# A nanobody on the helical face of a ribbon-helix-helix protein

The surface that this nanobody covers belongs to a ribbon-helix-helix domain-containing protein from Rhodospirillales. It consists of helices and a short loop, with aliphatic and aromatic side chains bordered by charged ones.

Target sequence: MSSKEKSGLVSRNVTIGAHRTSIRLEPDMWNALRDICRREHVTIHDIATVVSVRKASGSSLPAAMRVFVMAYFRMAATEEGHSLAGHGPGGAYMFSLAEKRSEEQDNADFAPLGGNEKLSARK

Starting nanobody: QVQLVESGGGLVQAEGSLRLSCLVSGDNIRIVIAGWYRQAPGKQREFVARIYLTVFIEYADSVRGRFTISKDNSKKTLYLQMGSLQPEDTAVYYCRLERPRDYWGQGTQVTVSS

Predicted structure:
């Protein structure tokens, strides 16, 4: 654990057009972006360019990058995938018109649903 | 060295459908921002649809709900599925790769008969 980076952020340079800029993101965010680059056959600079072009003018690039990562993987989420990951009965509620949404999330530390993955788990 | 080759155009009856394909070829090519444009005789070239990676999609109002843009990364191919075609959709359709660099295809003719 680095006391210098209490936020857990890692800085990397990206190029958008002719400009270089520095982005600080969590290691798992960088890993997710790397996975997206591999799947899309693009570079991190390409992703930063798309996000920069599409973000609201008042939002920060790091924040928009995080939203992009979430949206990318959320679009691929399937009922089967949730089941294989050990998530609750979530897929069933997505298709029930007569049922309420799944129950509240557990916010306690080390809660089964709130447990954090290690930062290097998906390289 | 990058080439965009459209296919799938032709003559179709009103209310018909066509699927256009655009094969993107070249070494080390990336499809970051790409889209379709069209030009009817005597008119300026106009925007039809654009896709940003696989996350963001934009359509011209005149085609929203009738046309669908998509891409297949493994085939490096951009698609335009055109449904409910009308005579005013008659045009030469161009594939465009906007990023990482701006390239245009040669165009494919779509003719919708009444």
């Amino acid at each position: 654990m680095s006391s210098k980076e209490k936020s857990g952020l890692v800085s990397r340079n990206v190029t958008i057009g002719a400009h270089r800029t520095s982005i600080r993101l969590e290691p798992d965010m960088w890993n997710a972006l790397r996975d997206i680059c591999r799947r899309e056959h693009v570079t991190i600079h390409d992703i930063a360019t798309v996000v920069s072009v599409r973000k609201a003018s008042g939002s920060s690039l790091p924040a928009a990058m995080r939203v992009f990562v979430m949206a990318y993987f959320r679009m691929a989420a399937t009922e089967e995938g949730h089941s294989l990951a050990g998530h609750g009965p979530g897929g069933a509620y997505m298709f029930s018109l007569a049922e309420k949404r799944s129950e509240e999330q557990d916010n306690a530390d080390f809660a089964p649903l709130g447990g954090n993955e290690k930062l290097s788990a998906r390289k | 060295q990058v080439q965009l080759v459209e296919s799938g155009g032709g003559l179709v009856q009103a209310e018909g459908s066509l699927r256009l394909s655009c094969l993107v070829s070249g070494d080390n090519i990336r499809i970051v921002i790409a889209g379709w444009y069209r030009q009817a005789p005597g008119k300026q070239r106009e925007f039809v649809a654009r896709i940003y990676l696989t996350v963001f999609i934009e359509y011209a109002d005149s085609v929203r709900g009738r046309f669908t843009i998509s891409k297949d990364n493994s085939k490096k191919t951009l698609y335009l599925q055109m449904g409910s075609l009308q005579p005013e959709d008659t045009a030469v359709y161009y594939c465009r790769l906007e990023r990482p660099r701006d390239y245009w295809g040669q165009g494919t003719q779509v003719t919708v008969s009444s």

Residues are numbered sequentially along each chain, without an antibody scheme. All structures and binding effects here are computed, and none has been measured.

At the start, the binder's CDR2 covers target V42, V50, F68 and Y72 and makes polar contacts with target E40 and R54. CDR1 meets the loop and the adjoining target D46, while framework residues also reach E40. Each step tests a mutation against the parent, the best design so far.

## CDR3 at the polar edge

The first step is R99->Y in the binder's CDR3, where the arginine only grazes target T49. The mutation is predicted to improve binding and is carried forward. The tyrosine lies against target D46 and T49 and hydrogen bonds to both, so it probably suits this edge by combining a broad ring with a hydroxyl. Elsewhere, binder E58 settles against target R54, and binder R30 leaves target H41.

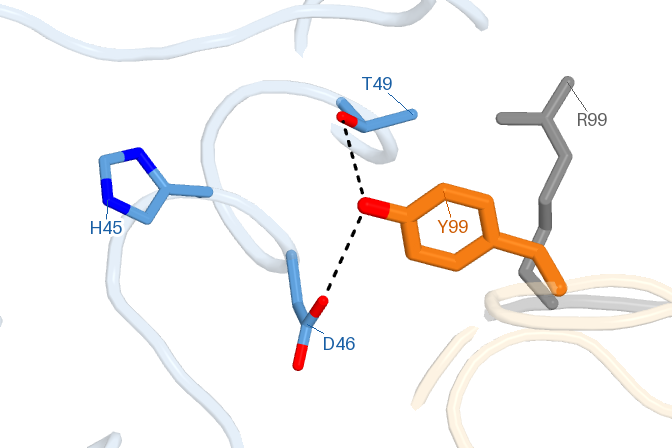
R99->Y beside target H45, D46 and T49, with the old side chain gray, the new one orange and target residues blue. Throughout, dashed lines are the polar contacts of just the one model drawn; the description keeps to bonds found in a majority of the models.

## CDR2 over the nonpolar patch

Y52->F removes the hydroxyl from a binder ring resting on target V50 and R54. The change is computed to be neutral, and the parent stays. Phenylalanine keeps the same partners, which suggests that the hydroxyl contributes little.

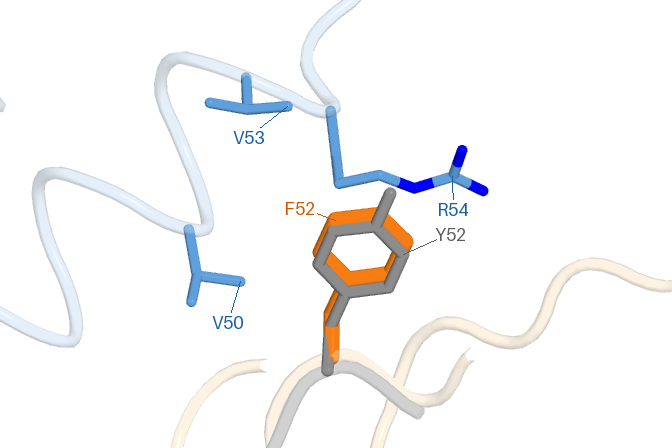
Y52->F with target V50, V53 and R54.

In the parent, binder V55 sits against target F68, Y72 and M75. Lengthening it with V55->I is predicted to be tolerated, without a gain, so valine remains. Isoleucine meets the same residues, and its extra carbon apparently adds nothing useful.

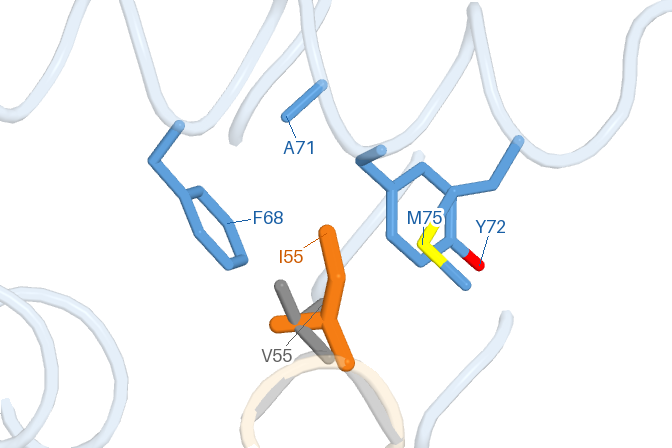
V55->I among target F68, A71, Y72 and M75.

Y52->H replaces the binder tyrosine over target V50 and R54 with a smaller, more polar ring. This is computed to be unfavorable and is dropped. Histidine touches both residues too, so the contacts do not explain the loss, though partly burying its polar nitrogens may be costly.

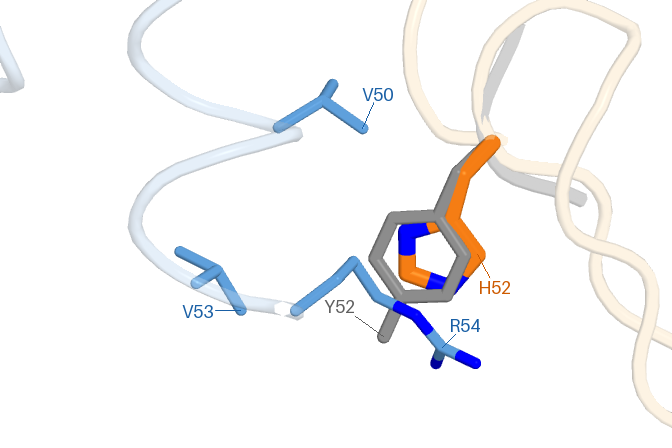
Y52->H with target V50, V53 and R54.

V55->G deletes the binder side chain that meets target F68, Y72 and M75. It is predicted to impair binding severely and is discarded. The complex cannot be modelled reliably, leaving no new contacts to describe. Lost nonpolar contact and a more flexible CDR2 are both plausible causes.

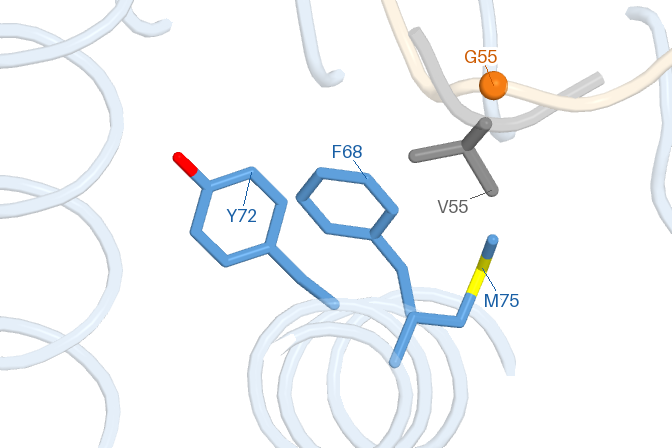
The site of V55->G, with target F68, Y72 and M75.

## CDR1 beside the target loop

Binder V32 lies against target V42 and D46, and V32->F puts a large ring in its place. The step is predicted to be damaging, and valine is retained. Phenylalanine keeps those partners, but binder R30 loses its salt bridge to target D46 and its contact with T43, and binder L53 leaves target V42. New contacts elsewhere, with target V53 and A71, evidently do not offset what looks like crowding.

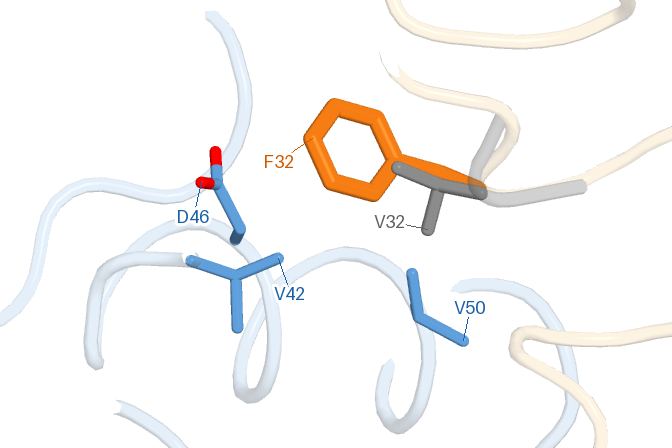
V32->F with target V42, D46 and V50, the old binder laid onto the new pose.

V32->H places a polar ring at the same binder position, where valine meets target V42 and D46. Computed to be strongly unfavorable, it too is dropped. Histidine reaches both residues, but binder R30, L53 and F56 lose contact with target T43, V42 and V50, respectively, while contacts form with target H41, V53 and A71. Polarity may compound the cost of bulk here.

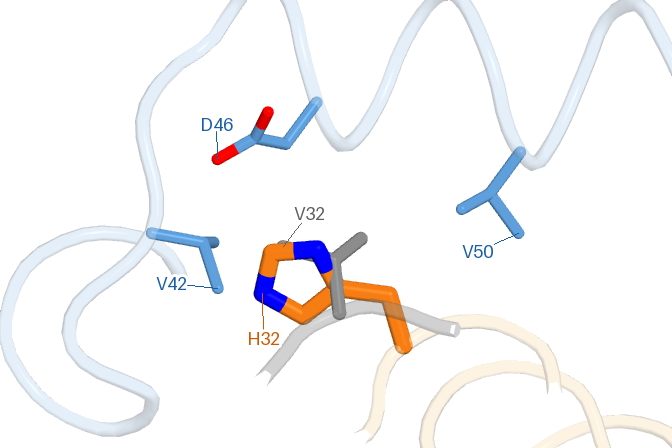
V32->H with target V42, D46 and V50.

## The CDR2 tip and the charged borders

Binder T54 makes only glancing contact with target E40, Y72 and M75. T54->H is predicted to leave binding about unchanged and is not adopted. The histidine hydrogen bonds to target E40, but that bond may only repay the cost of taking both groups away from water.

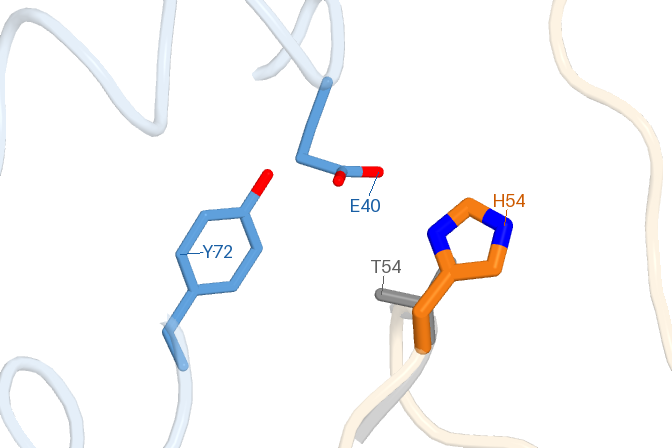
T54->H near target E40 and Y72.

V55->F brings an aromatic ring to the binder position facing target F68, Y72 and M75. The computed effect is neutral, and the parent stands. Phenylalanine contacts F68 and Y72 but not M75, and binder E58 fits less closely against target R54. The site seems to need a nonpolar side chain without rewarding one larger than valine.

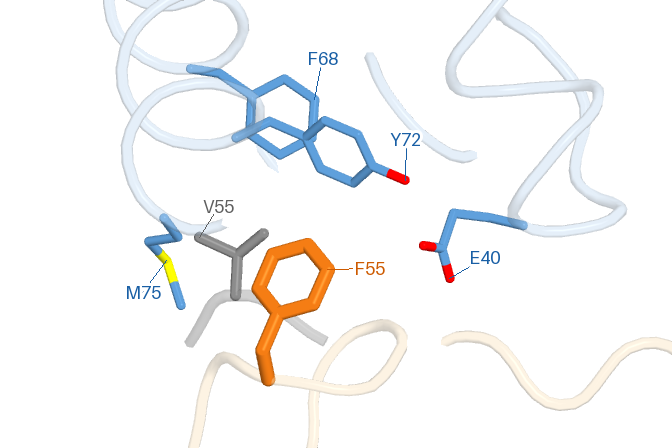
V55->F with target E40, F68, Y72 and M75.

In CDR1, binder R30 runs along target V42, T43 and D46 and forms a salt bridge with D46. Reversing its charge with R30->D is predicted to impair binding, so arginine stays. The aspartate merely brushes target E40 and H41. It probably lacks both the reach and the charge for this acidic border.

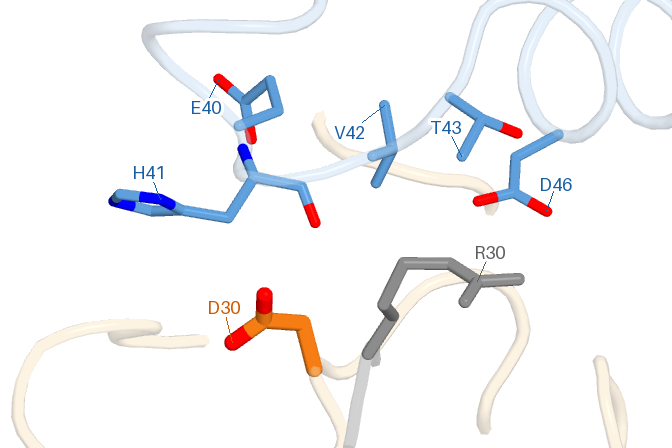
R30->D beside target E40, H41, V42, T43 and D46.

E58->Y replaces a CDR2 glutamate that lies against target R54 in a salt bridge. The exchange is computed to be unfavorable and is set aside. Tyrosine still contacts R54 and hydrogen bonds to it, but a neutral hydroxyl is likely a poor substitute for the charge. Hydrogen bonds from binder N73 to target E40 and from binder Y99 to target T49 also disappear.

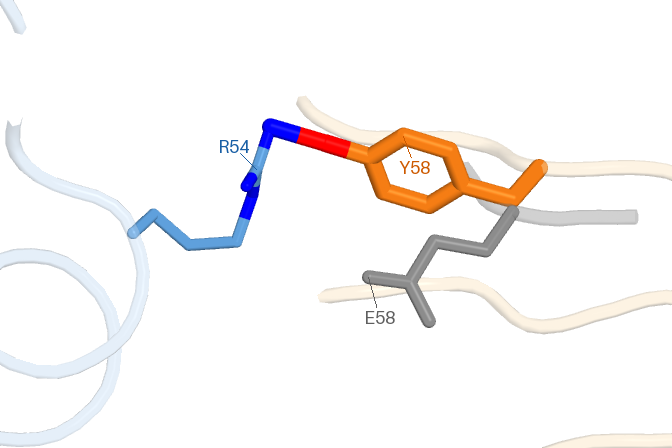
E58->Y with target R54.

T54->S removes a methyl group from the binder threonine that skims target E40, Y72 and M75. This step is predicted to be advantageous, and S54 joins Y99 in the parent. Serine makes only faint contact with target E40 and M75, so the contacts offer no clear reason for the gain.

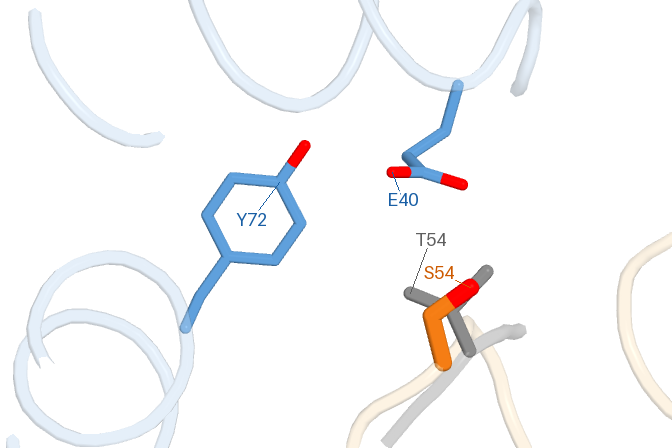
T54->S near target E40 and Y72.

## Where CDR1 and CDR2 meet the helix and loop

Y52->A strips away the binder ring that rests on target V50 and R54. The mutation is computed to be favorable and is carried forward with S54 and Y99. Alanine scarcely reaches either residue, and the binder shifts, loosening E58 against target R54 and losing the hydrogen bond from Y99 to target T49. Since neither alternative ring helps, removing the bulk may let the whole binder seat better.

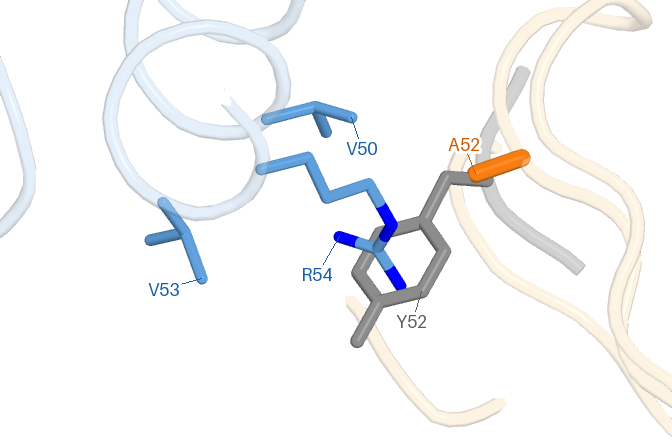
Y52->A with target V50, V53 and R54.

V32->H is now tested in this parent, where binder V32 still meets target V42 and D46. It is predicted to be severely damaging and is rejected. Histidine keeps only D46 as the pose shifts, and binder R30 lies less closely against that residue. Binder K71 loses its salt bridge to target E40, and binder N73 its hydrogen bond to the backbone of target R39. A ring here again appears to displace other contacts.

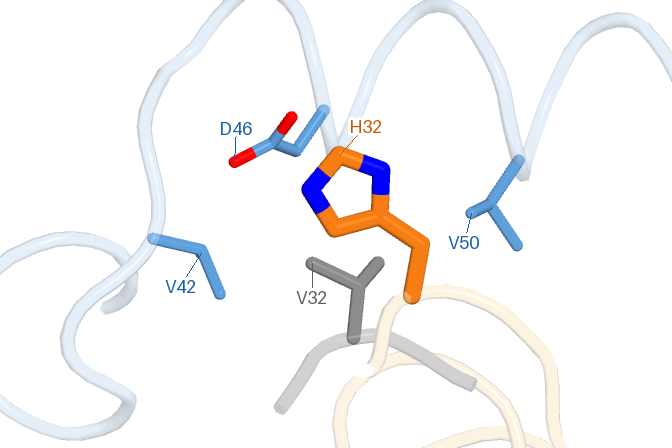
V32->H in the A52 parent, with target V42, D46 and V50.

R30->Q neutralizes the binder arginine that rests against target D46 and pairs with its charge. Binding is predicted to be greatly impaired, and the parent is kept. Glutamine contacts target H41 instead, and in the shifted pose binder V32 leaves target V42 and D46, while binder L53 also leaves V42. Binder A52 gains contact with target R54, and binder Y99 a hydrogen bond to target D46. Together with the aspartate result, this suggests that the salt bridge helps hold CDR1 in place.

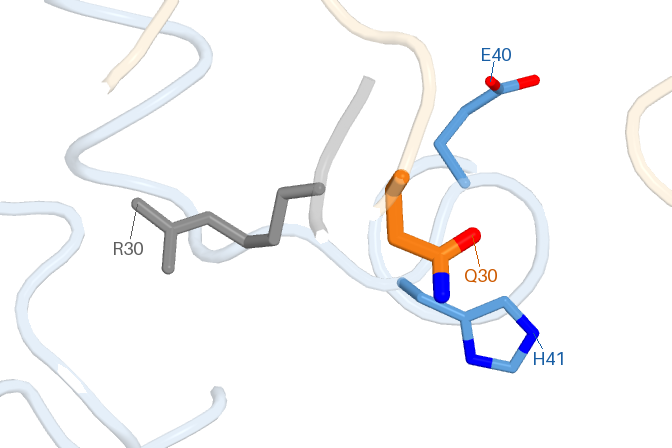
R30->Q with target E40 and H41, the old binder laid onto the new pose.

V32->G removes the binder side chain touching target V42 and D46. The loss is predicted to be tolerated, though without a gain it is not adopted. Glycine hardly reaches V42, but the binder moves so that Y99 hydrogen bonds to target D46 and contacts target V50, perhaps in compensation. Excess bulk seems to matter more here than empty space.

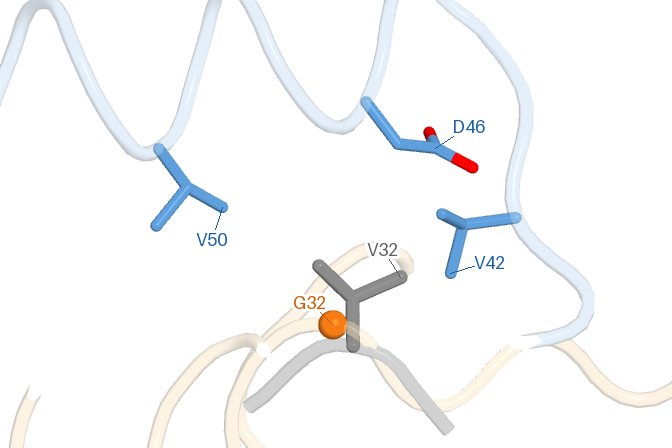
V32->G with target V42, D46 and V50.

Binder L53 in CDR2 spans target V42, I47, V50 and F68. Shortening it with L53->A is computed to make little difference, and leucine stays. Alanine retains V50 and F68, suggesting that the reach to V42 and I47 is dispensable.

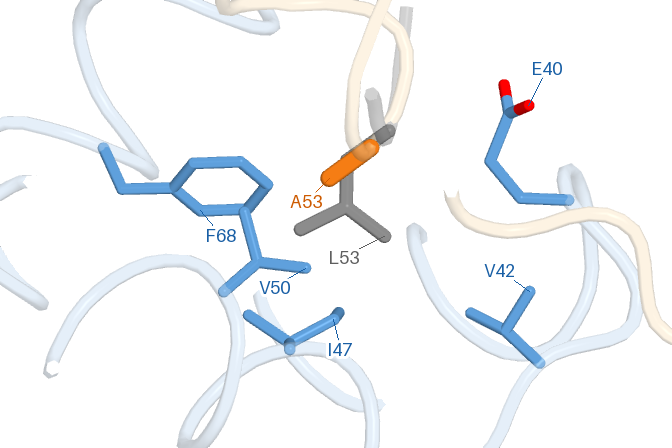
L53->A among target E40, V42, I47, V50 and F68.

## The interface as a whole

The best design is Y52->A + T54->S + R99->Y. It is predicted to improve binding greatly over the starting nanobody, and its interface is modelled with confidence.

Final nanobody: QVQLVESGGGLVQAEGSLRLSCLVSGDNIRIVIAGWYRQAPGKQREFVARIALSVFIEYADSVRGRFTISKDNSKKTLYLQMGSLQPEDTAVYYCRLEYPRDYWGQGTQVTVSS

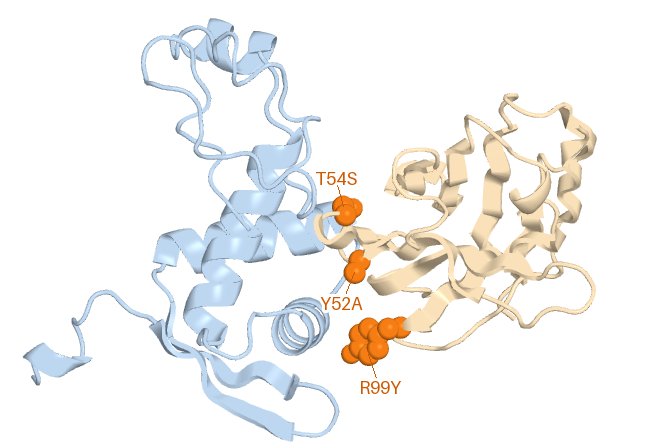
The final complex, with the target pale blue, the binder pale orange and the side chains from Y52->A + T54->S + R99->Y as orange spheres.

The predictions favor a nonpolar CDR2 surface over target V50, F68, Y72 and M75, flanked by complementary charges. Binder position 55 needs a hydrophobic side chain, with valine, isoleucine and phenylalanine serving about equally, while position 53 tolerates alanine. At the borders, binder R30 pairs with target D46 and binder E58 with target R54. Binder I33 and F56 add nonpolar contact, and K71 and N73 engage target E40, though no step tests these positions.

Tyrosine is favored over arginine at binder position 99, where it ends up against target T49 without its earlier hydrogen bonds. Small residues are favored at 52 and 54: alanine at the first, and at the second a serine that hydrogen bonds to target E40 in the final model. The predictions argue against glycine at 55, histidine at 52, rings at 32, and giving up the positive charge at 30 or the negative charge at 58.